The target is the probable Brix domain-containing ribosomal biogenesis protein from Pyrococcus abyssi.

Target sequence, with residues cited unprefixed: MMLITTSHRPTRRTRSFGHDLERVFPNSLYMTRGKKTIQELLMEAYDRGYERLLIINVWKGNPLKMTFIKVHPDDWGYLGYLYLHGVKLQREMGFRGLNPIREDMPLVVTTAKRVGLDHLAFAQVFSELTTGKFVPRGDKSLLSIADKYNTDVLAVIERHPRGIVVNFYRLDVTKERAVGPLINVKIWIMEDGRRWDYKEAFGIKVKPRRKEGEAEEGARKDSH

Starting antibody Fv, with heavy (H:) and light (L:) chains each numbered sequentially: VH: QVELVQSGAEVKKPGESLKISCKGSGYSFTSYWIGWVRQAPGKGLEWMGIIYPGDSDTRYSPSFQGQVTISADKSISTAYLQWSSLKASDTAMYYCARLSGELLDAFDIWGQGTLVTVSS VL: DIALTQPASVSGSPGQSITISCTGTSSDVGGFDYVSWYQQHPGKAPKLMIYEVSNRPSGVSNRFSGSKSGNTASLTISGLQAEDEADYYCSSYTSDSTYVVFGGGTKLTVL

The two are predicted to dock like this:
């Protein structure tokens, strides 16, 4: 499914997050970044038959960005980016020592019941980024969806007051609750121009810039 | 019996306001998306927007963004389509319809339609 | 403006089979299995005939069937009857900012 790595000089938490993703993305591999360049990682991913390269970027000790890259010998490119409020590791959710998924099964991407349009749009985006299969939730249980699509692993898109949550289920481990990792997304951006920002979605407004036409310099960078 | 019942036909002049209604019964109104669909005389179907009455999450087609207001009053199981200033080009049949589940699903229950005529 | 492409009209005699096409792009019909078909008689609301490409709602005759190949979905009506004379619309989920797109509609005439 995908080759998973980090930016250079990852922290223990970032490596743990990469390993947690390895345990919920079927037929995927976490690889130590070391001194490898993006080109070397793409060659490694291609030679191993992966369709995606995922890079987890670190900021102040936390995984804050996920970069998804299409793997192709002649037509590779950046697909999109997730900017994160944060993550919750499998061990922080009470699960340790889970085995990677070695069976040929799809990642199913679905939603919690009764979500908004932004969640449905992101479920589609996340399925494209991960090569997962998007399945509308409706009134269906996770067990019935998993049975229909012959999988044990589901990424479930959930509501959050300040973001969009991705939560992972491994039904071979437990049917009672998610195993994680949990990913809280604040911004997502696709290279084709589709995007979402939690500040816009929840009506968090930025103060207007001062009107041009007064004696100010032209090019200023926007405030954050 | 699941049904959507719309308000009656309207004859209006350009510049007037209008609010038409769509009342759901026989199902949990707050648990399904309601969409509005326009059909101009002799023309095809155009979706205008959609609302989730449970939390009022509302989305508009780009062609209708800022042209109409979609709202709901969940206490009376009713969705609304509203214009602040009608144009002659707003003359059309307007349907409300329920999605069978998520946005990707089909419109499984349709209201009978509300004919809106805008002429001077 | 992106609308799904349908033929303006199609005709057939009672007992024949006819097929109505609905052509989109990889961003809608080609990219997702969320194509629906609606039947509309004059003066009436649309009625859902097919959803998720090929599924029939309860109460819809098995004379109606749906399929998809590439960017083109198809509605097939077998054993054509006089009451099948109506307008038919396809629709699809789209990954762009429109979310839902309808076809232009096809008038079916039963000869």
């Amino acid at each position: 499914m995908m080759l998973i790595t980090t930016s250079h000089r990852p922290t223990r938490r970032t490596r743990s997050f990469g390993h947690d993703l390895e345990r919920v993305f079927p037929n995927s591999l976490y690889m130590t970044r070391g001194k490898k360049t993006i080109q070397e990682l793409l060659m490694e991913a291609y030679d191993r038959g992966y369709e995606r390269l995922l890079i987890i970027n670190v900021w102040k000790g936390n995984p804050l960005k996920m970069t998804f890259i299409k793997v192709h010998p002649d037509d590779w490119g950046y697909l999109g980016y997730l900017y994160l409020h944060g993550v919750k590791l499998q061990r922080e959710m009470g699960f340790r020592g889970l085995n990677p998924i070695r069976e040929d099964m799809p990642l199913v991407v679905t939603t919690a019941k009764r979500v908004g349009l932004d969640h449905l749009a992101f479920a589609q985006v996340f399925s494209e980024l991960t090569t997962g299969k998007f399945v509308p939730r409706g009134d269906k249980s996770l067990l019935s969806i998993a049975d229909k699509y012959n999988t044990d692993v589901l990424a479930v898109i959930e509501r959050h007051p300040r973001g969009i949550v991705v939560n992972f289920y491994r039904l071979d481990v437990t049917k009672e609750r998610a195993v994680g990792p949990l990913i809280n997304v604040k911004i997502w951006i696709m290279e084709d121009g589709r995007r979402w920002d939690y500040k816009e979605a929840f009506g968090i407004k930025v103060k207007p810039r001062r009107k041009e036409g007064e004696a100010e310099e032209g090019a200023r960078k926007d405030s954050h | 019996q699941v049904e959507l019942v719309q308000s009656g036909a309207e004859v209006k002049k350009p510049g007037e306001s209008l609010k038409i209604s769509c009342k759901g019964s026989g199902y949990s109104f707050t648990s399904y998306w309601i969409g509005w669909v326009r059909q101009a005389p002799g023309k095809g179907l155009e979706w205008m927007g959609i609302i989730y009455p449970g939390d009022s999450d509302t989305r508009y087609s780009p062609s209708f963004q800022g042209q109409v207001t979609i709202s709901a009053d969940k206490s009376i199981s009713t969705a609304y389509l509203q214009w602040s200033s009608l144009k002659a080009s707003d003359t059309a049949m307007y349907y409300c319809a329920r999605l069978s589940g998520e946005l990707l699903d089909a419109f499984d229950i349709w209201g009978q339609g509300t004919l809106v005529t805008v002429s001077s | 403006d992106i609308a799904l492409t349908q033929p303006a009209s199609v005709s057939g005699s009672p007992g024949q089979s006819i097929t109505i096409s609905c052509t989109g792009t990889s961003s809608d019909v080609g990219g997702f299995d969320y194509v629906s078909w609606y039947q509309q008689h004059p003066g009436k609301a649309p009625k859902l005939m097919i959803y998720e490409v090929s599924n029939r709602p309860s109460g819809v005759s098995n004379r109606f069937s749906g399929s998809k190949s590439g960017n083109t979905a198809s509605l097939t009506i077998s054993g054509l009857q006089a009451e099948d004379e109506a307008d038919y619309y396809c629709s699809s989920y789209t990954s762009d900012s429109t979310y839902v797109v309808f076809g232009g509609g096809t008038k079916l005439t039963v000869l």

All structures and binding changes are computational predictions, unconfirmed by measurement.

The first step applies H:R59Y, H:L103M and L:F32Y, in CDR-H2, CDR-H3 and CDR-L1 respectively. The starting design has no reliable placement on the target, so the old residues have no assignable contacts. With these edits, the binder is predicted to fare as poorly as before, and the start remains the current lead.

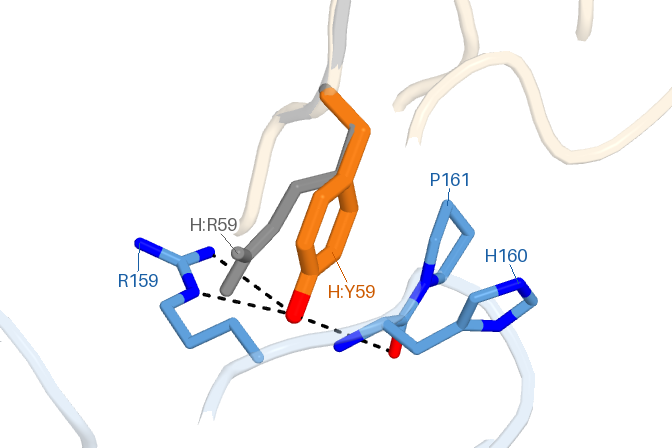
H:R59Y with target R159, H160 and P161; the old side chain is gray, the new one orange and target residues blue. Dashes in these pictures mark polar contacts in a single prediction; the text follows the consensus of the predictions, so the two can differ.

The next step pairs L:F32Y with H:G54D, which adds a carboxylate to CDR-H2. Against the current lead, modelled binding is judged equivalent. The placement is still uncertain, and neither edit is kept.

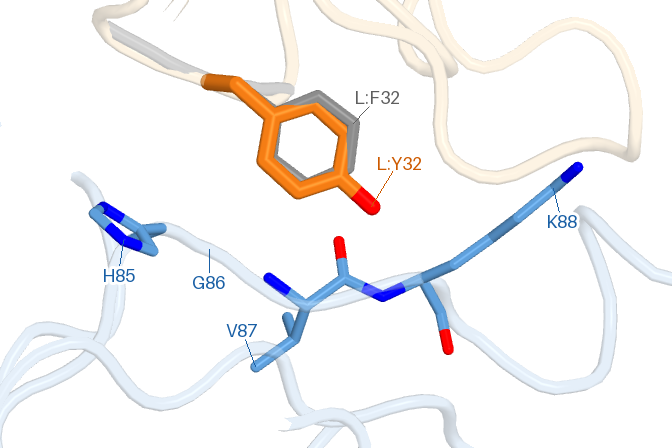
L:F32Y with target H85, G86, V87 and K88.

L:F32Y is then combined with L:S54T and L:N55Y, which enlarge two CDR-L2 side chains. Affinity is expected to stay put. No definite interface emerges, and the edits are dropped.

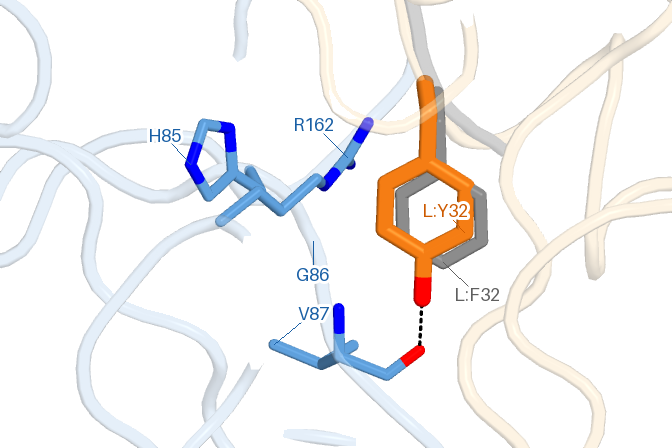
L:F32Y with target H85, G86, V87 and R162.

H:R59Y and L:F32Y are next joined by L:S27D, an acidic edit in CDR-L1. The prediction is no change from the current lead, which stands. Again there are no trustworthy contacts to interpret.

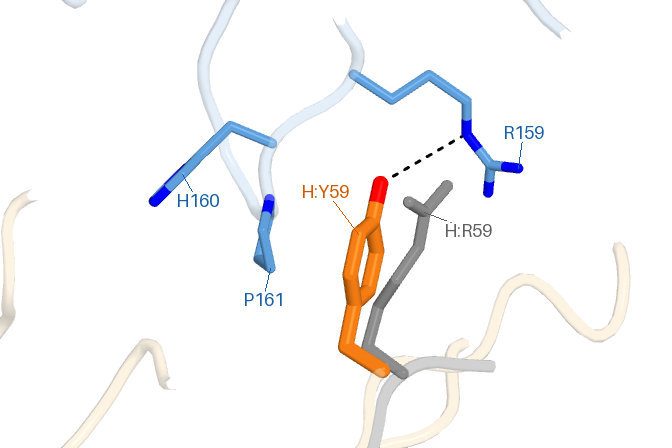
H:R59Y with target R159, H160 and P161.

The following step places an aromatic ring in CDR-H2 with H:I50Y and removes a charge from CDR-L3 with L:D96S. For predicted binding, the result is a large gain, and this variant becomes the current lead. In the now defined complex, H:Y50 rests against L117 and hydrogen-bonds to its backbone, while L:S96 makes no lasting contact. Tyrosine plausibly anchors the binder by supplying a hydroxyl that isoleucine lacks, although the two edits are not separated.

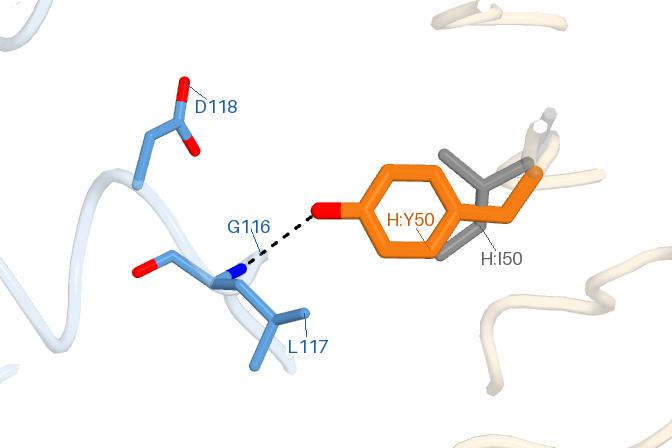
H:I50Y with target G116, L117 and D118.

The reversal H:Y50I, at the contact with L117, is tried with H:S31D and L:F32W. H:S31 in CDR-H1 grazes R114, and L:F32 lies against A121 and R194. So edited, the binder is predicted to bind far more loosely, and the variant is discarded. Its placement becomes uncertain again, which fits an anchoring role for H:Y50, though the bulky tryptophan could also contribute.

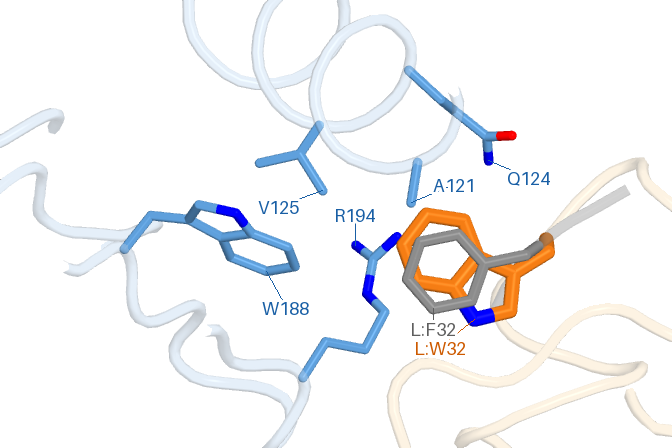
L:F32W with target A121, Q124, V125, W188 and R194.

H:S31D is next paired with L:S26R, replacing serines that brush R114 and the D192/R194 pair, respectively. Computed binding is judged about equal to that of the current lead, which is retained. H:D31 gains packing and a backbone hydrogen bond with R114, and L:R26 forms a salt bridge with D192. Repulsion between L:R26 and nearby R194 may offset these additions.

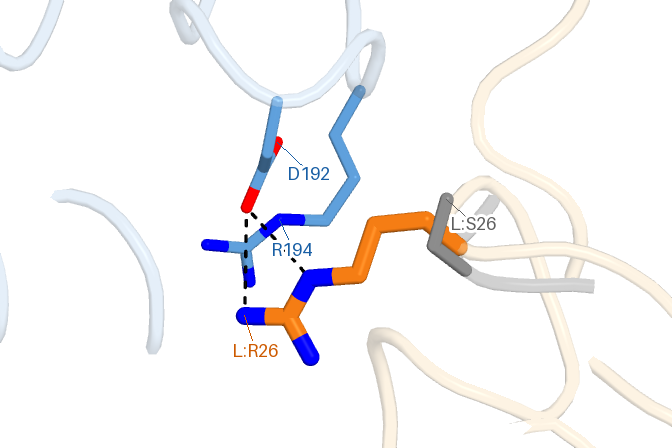
L:S26R with target D192 and R194.

Another step combines L:S26R with H:E102Q, neutralizing a CDR-H3 glutamate that lies near the like-charged D139. Predicted affinity stays roughly where it is, and neither edit is kept. H:Q102 hydrogen-bonds to D139 and contacts G138, while L:R26 again meets both D192 and R194. Relieving the acidic repulsion brings no evident net benefit in this combination.

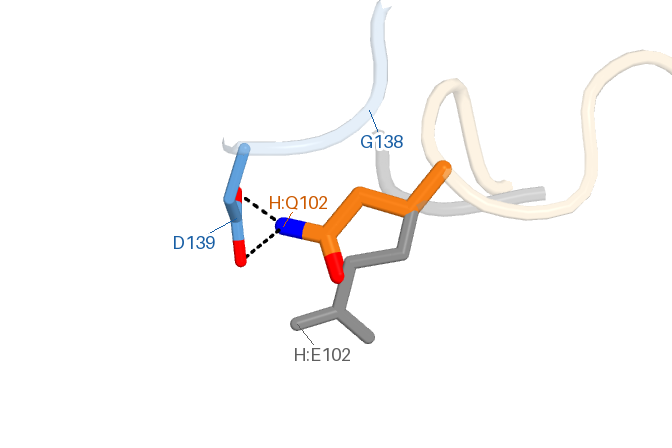
H:E102Q with target G138 and D139.

H:L103I, H:D105P and L:F32Y follow. H:L103 has no stable partner, H:D105 skims L117, and L:F32 sits against A121 and R194. The calculation shows essentially no change, so the current lead stands. H:P105 packs against L117, but H:I103 remains unengaged and L:Y32 keeps the same partners, suggesting a largely unaltered interface.

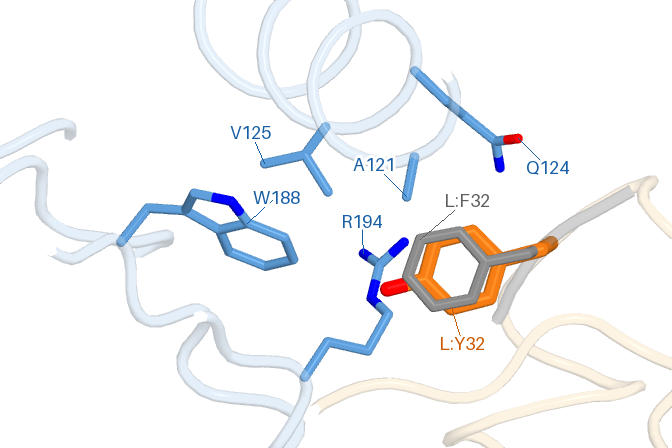
L:F32Y with target A121, Q124, V125, W188 and R194.

L:S26R and L:F32Y are then tested as a pair, at two CDR-L1 positions bordering R194. The result for modelled binding is a large loss, and the pair is set aside. The binder can no longer be placed reliably. Each edit has been tolerated in other company, and the contacts do not explain the difference.

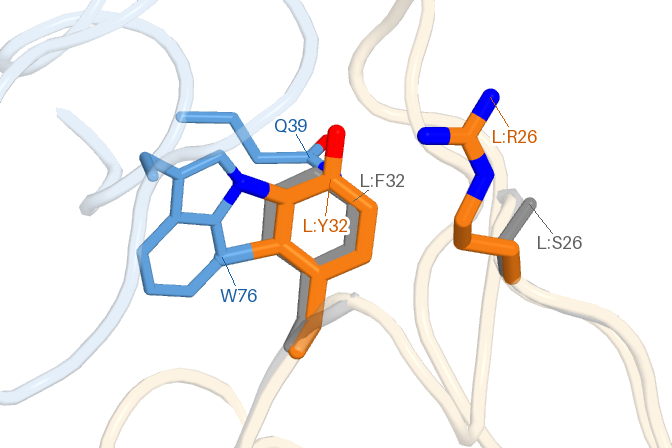
L:F32Y and L:S26R with target Q39 and W76.

The next step combines H:S31D, beside R114, with H:L99H and H:L103V in CDR-H3. H:L99 packs against L117, whereas H:L103 has no persistent contact. Once these edits are made, the binder is predicted to bind more tightly, and it becomes the current lead. The new residues touch little: H:D31 has no steady partner, H:H99 grazes L117 and H:V103 grazes L120. Neighbouring H:L104, however, gains packing against G116 and L117, so the benefit may come from a resettled loop, with no single edit identifiable as the cause.

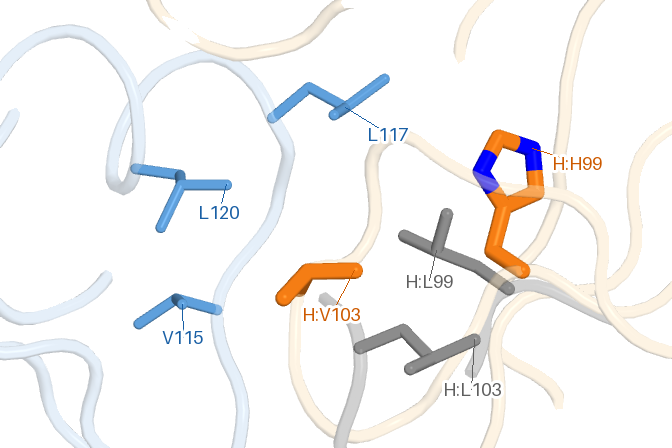
H:L103V and H:L99H with target V115, L117 and L120.

H:W33N, H:Y50L, H:D57S and H:R59W are introduced together. H:W33 and H:Y50 hydrogen-bond to the backbones of V115 and L117, while H:D57 and H:R59 form salt bridges with R159 and D118, respectively. Computed binding is judged far worse, and the current lead is unchanged. H:L50 and H:S57 hold no steady contacts, H:N33 and H:W59 make only glancing ones, and the bridge from H:D55 to R159 also disappears. The combined loss of polar interactions is the likely cause.

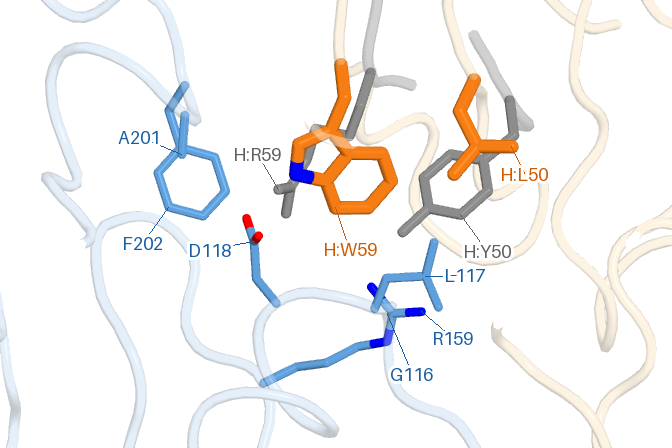
H:R59W and H:Y50L with target L117, D118, R159, A201 and F202.

H:V103I, H:L104T and H:D105P then accompany L:F32Y. H:L104 covers V115 through L117, H:V103 and H:D105 lightly touch L120 and L117, and L:F32 meets A121 and R194. Affinity is expected to increase slightly, and the variant becomes the current lead. H:T104 gives up the leucine's packing, H:I103 and H:P105 make marginal contacts, and L:Y32 retains its partners. Meanwhile H:H99 settles against L117, and H:E102 gains contact with K113 and a hydrogen bond to the R114 backbone. The small advantage may again reflect loop shape.

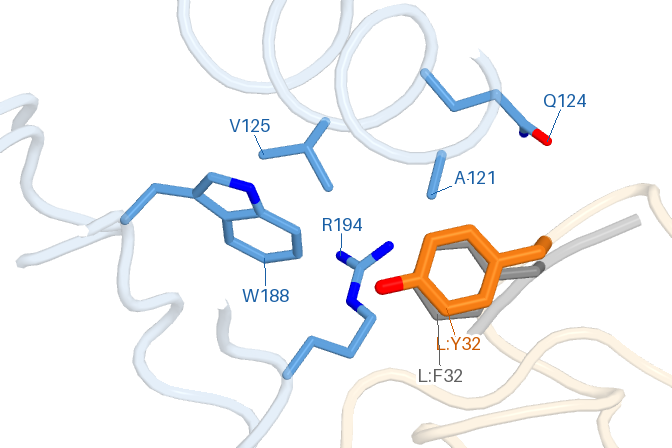
L:F32Y with target A121, Q124, V125, W188 and R194.

H:E102Q is now paired with L:Y99F in CDR-L3. H:E102 contacts K113, R137 and G138 and hydrogen-bonds to the R114 and V115 backbones; L:Y99 lies against D118 and A201. The prediction is no appreciable change, and the edits are not kept. H:Q102 bonds to the K113 and V115 backbones and L:F99 preserves the ring's packing, so both seem adequate substitutes here.

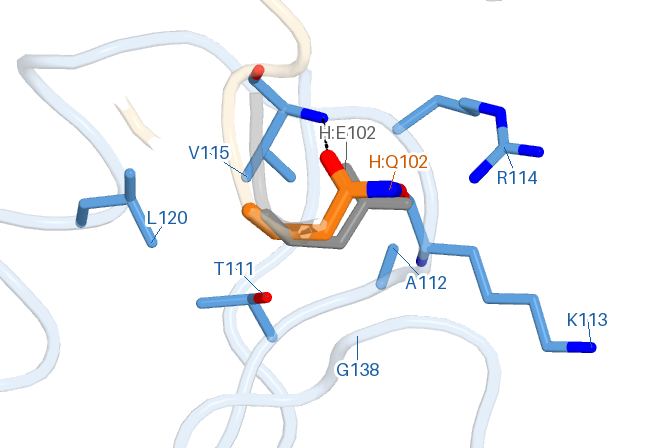
H:E102Q with target K113, R114, V115 and G138.

The same H:E102Q edit is combined with L:S26R and L:S27K, whose serines only skirt the stretch from D192 to R194. For predicted binding, the result is a loss, and the current lead stays. L:R26 bridges to E128 and D192, and L:K27 rests on G193. However, H:Q102 makes only a backbone bond with G138, and H:W33 loses its bond to V115. Weakened heavy-chain contacts may outweigh the light-chain additions.

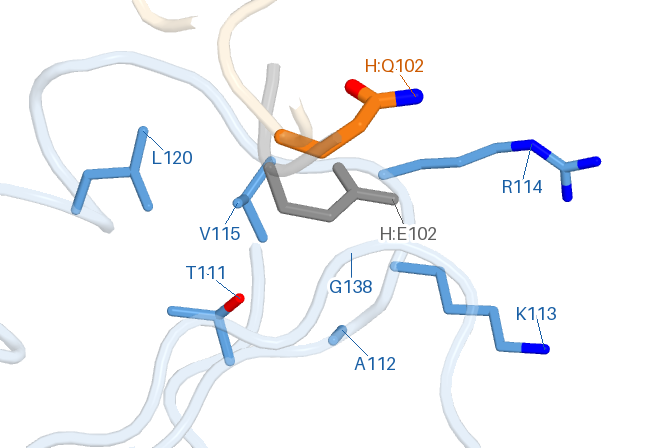
H:E102Q with target K113, R114, V115 and G138.

L:S26R and L:S27K are next tried with H:G54D, at a glycine without a regular target contact. With these edits the binder is predicted to bind more tightly, and it becomes the current lead. L:R26 again bridges to E128 and D192 despite nearby R194, L:K27 meets G193, and H:D54 is unengaged. The basic pair may pay off when H:E102 is retained, although an indirect contribution from H:D54 cannot be excluded.

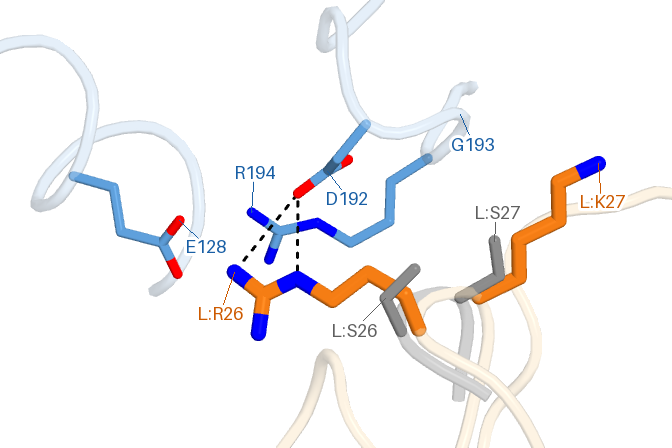
L:S26R and L:S27K with target E128, D192, G193 and R194.

H:D55Q and L:Y99T alter an aspartate salt-bridged to R159 and a tyrosine that now hydrogen-bonds to W196 and contacts A201. Modelled binding is judged far worse, and the edits are rejected. No dependable complex remains, probably because glutamine lacks the charge and threonine the reach, though their shares cannot be separated.

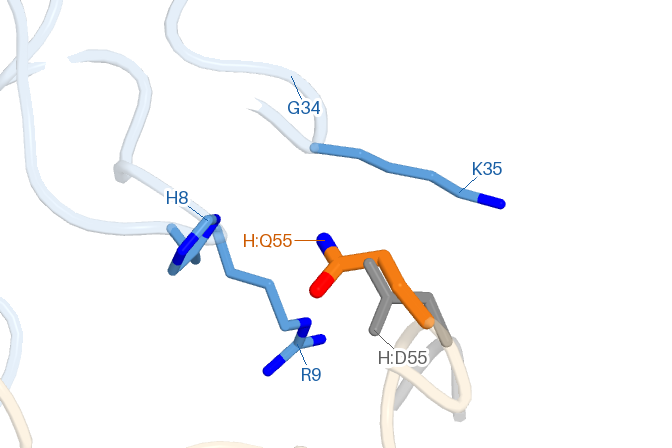
H:D55Q, with the old binder laid onto the new pose, and target H8, R9, G34 and K35.

The best design has a confidently modelled interface and is predicted to bind far better than the start. It carries H:S31D, H:I50Y, H:G54D, H:L99H, H:L103I, H:L104T, H:D105P, L:S26R, L:S27K, L:F32Y and L:D96S.

Its sequence is: VH: QVELVQSGAEVKKPGESLKISCKGSGYSFTDYWIGWVRQAPGKGLEWMGYIYPDDSDTRYSPSFQGQVTISADKSISTAYLQWSSLKASDTAMYYCARHSGEITPAFDIWGQGTLVTVSS VL: DIALTQPASVSGSPGQSITISCTGTRKDVGGYDYVSWYQQHPGKAPKLMIYEVSNRPSGVSNRFSGSKSGNTASLTISGLQAEDEADYYCSSYTSSSTYVVFGGGTKLTVL

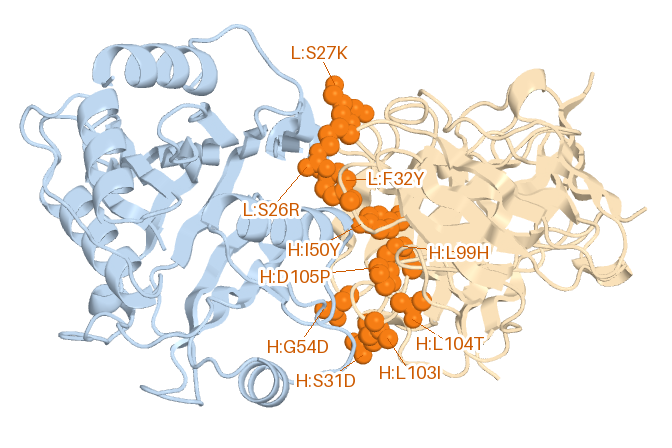
The final complex, with the target pale blue, the binder pale orange and side chains that differ from the start as orange spheres.

The predictions favor a binder that grips the target backbone from R114 to L117, using hydrogen-bonding aromatics at H:W33 and H:Y50 and a polar side chain, preferably glutamate, at H:E102. Around this centre they favor complementary charges: H:D31 for R114, H:D55 and H:D57 for R159, H:R59 for D118 and, depending on the accompanying edits, L:R26 for E128 and D192. Light-chain rings extend the interface, with L:Y32 against A121 and R194 and L:Y99 against W196 and A201. Positions H:103 to H:105 tolerate several substitutions and may act through loop shape. The predictions disfavor combinations that replace H:Y50 with an aliphatic residue, shrink H:W33 or L:Y99, or neutralize the partners of R159 and D118, and they caution against assuming that an edit tolerated in one combination is safe in another.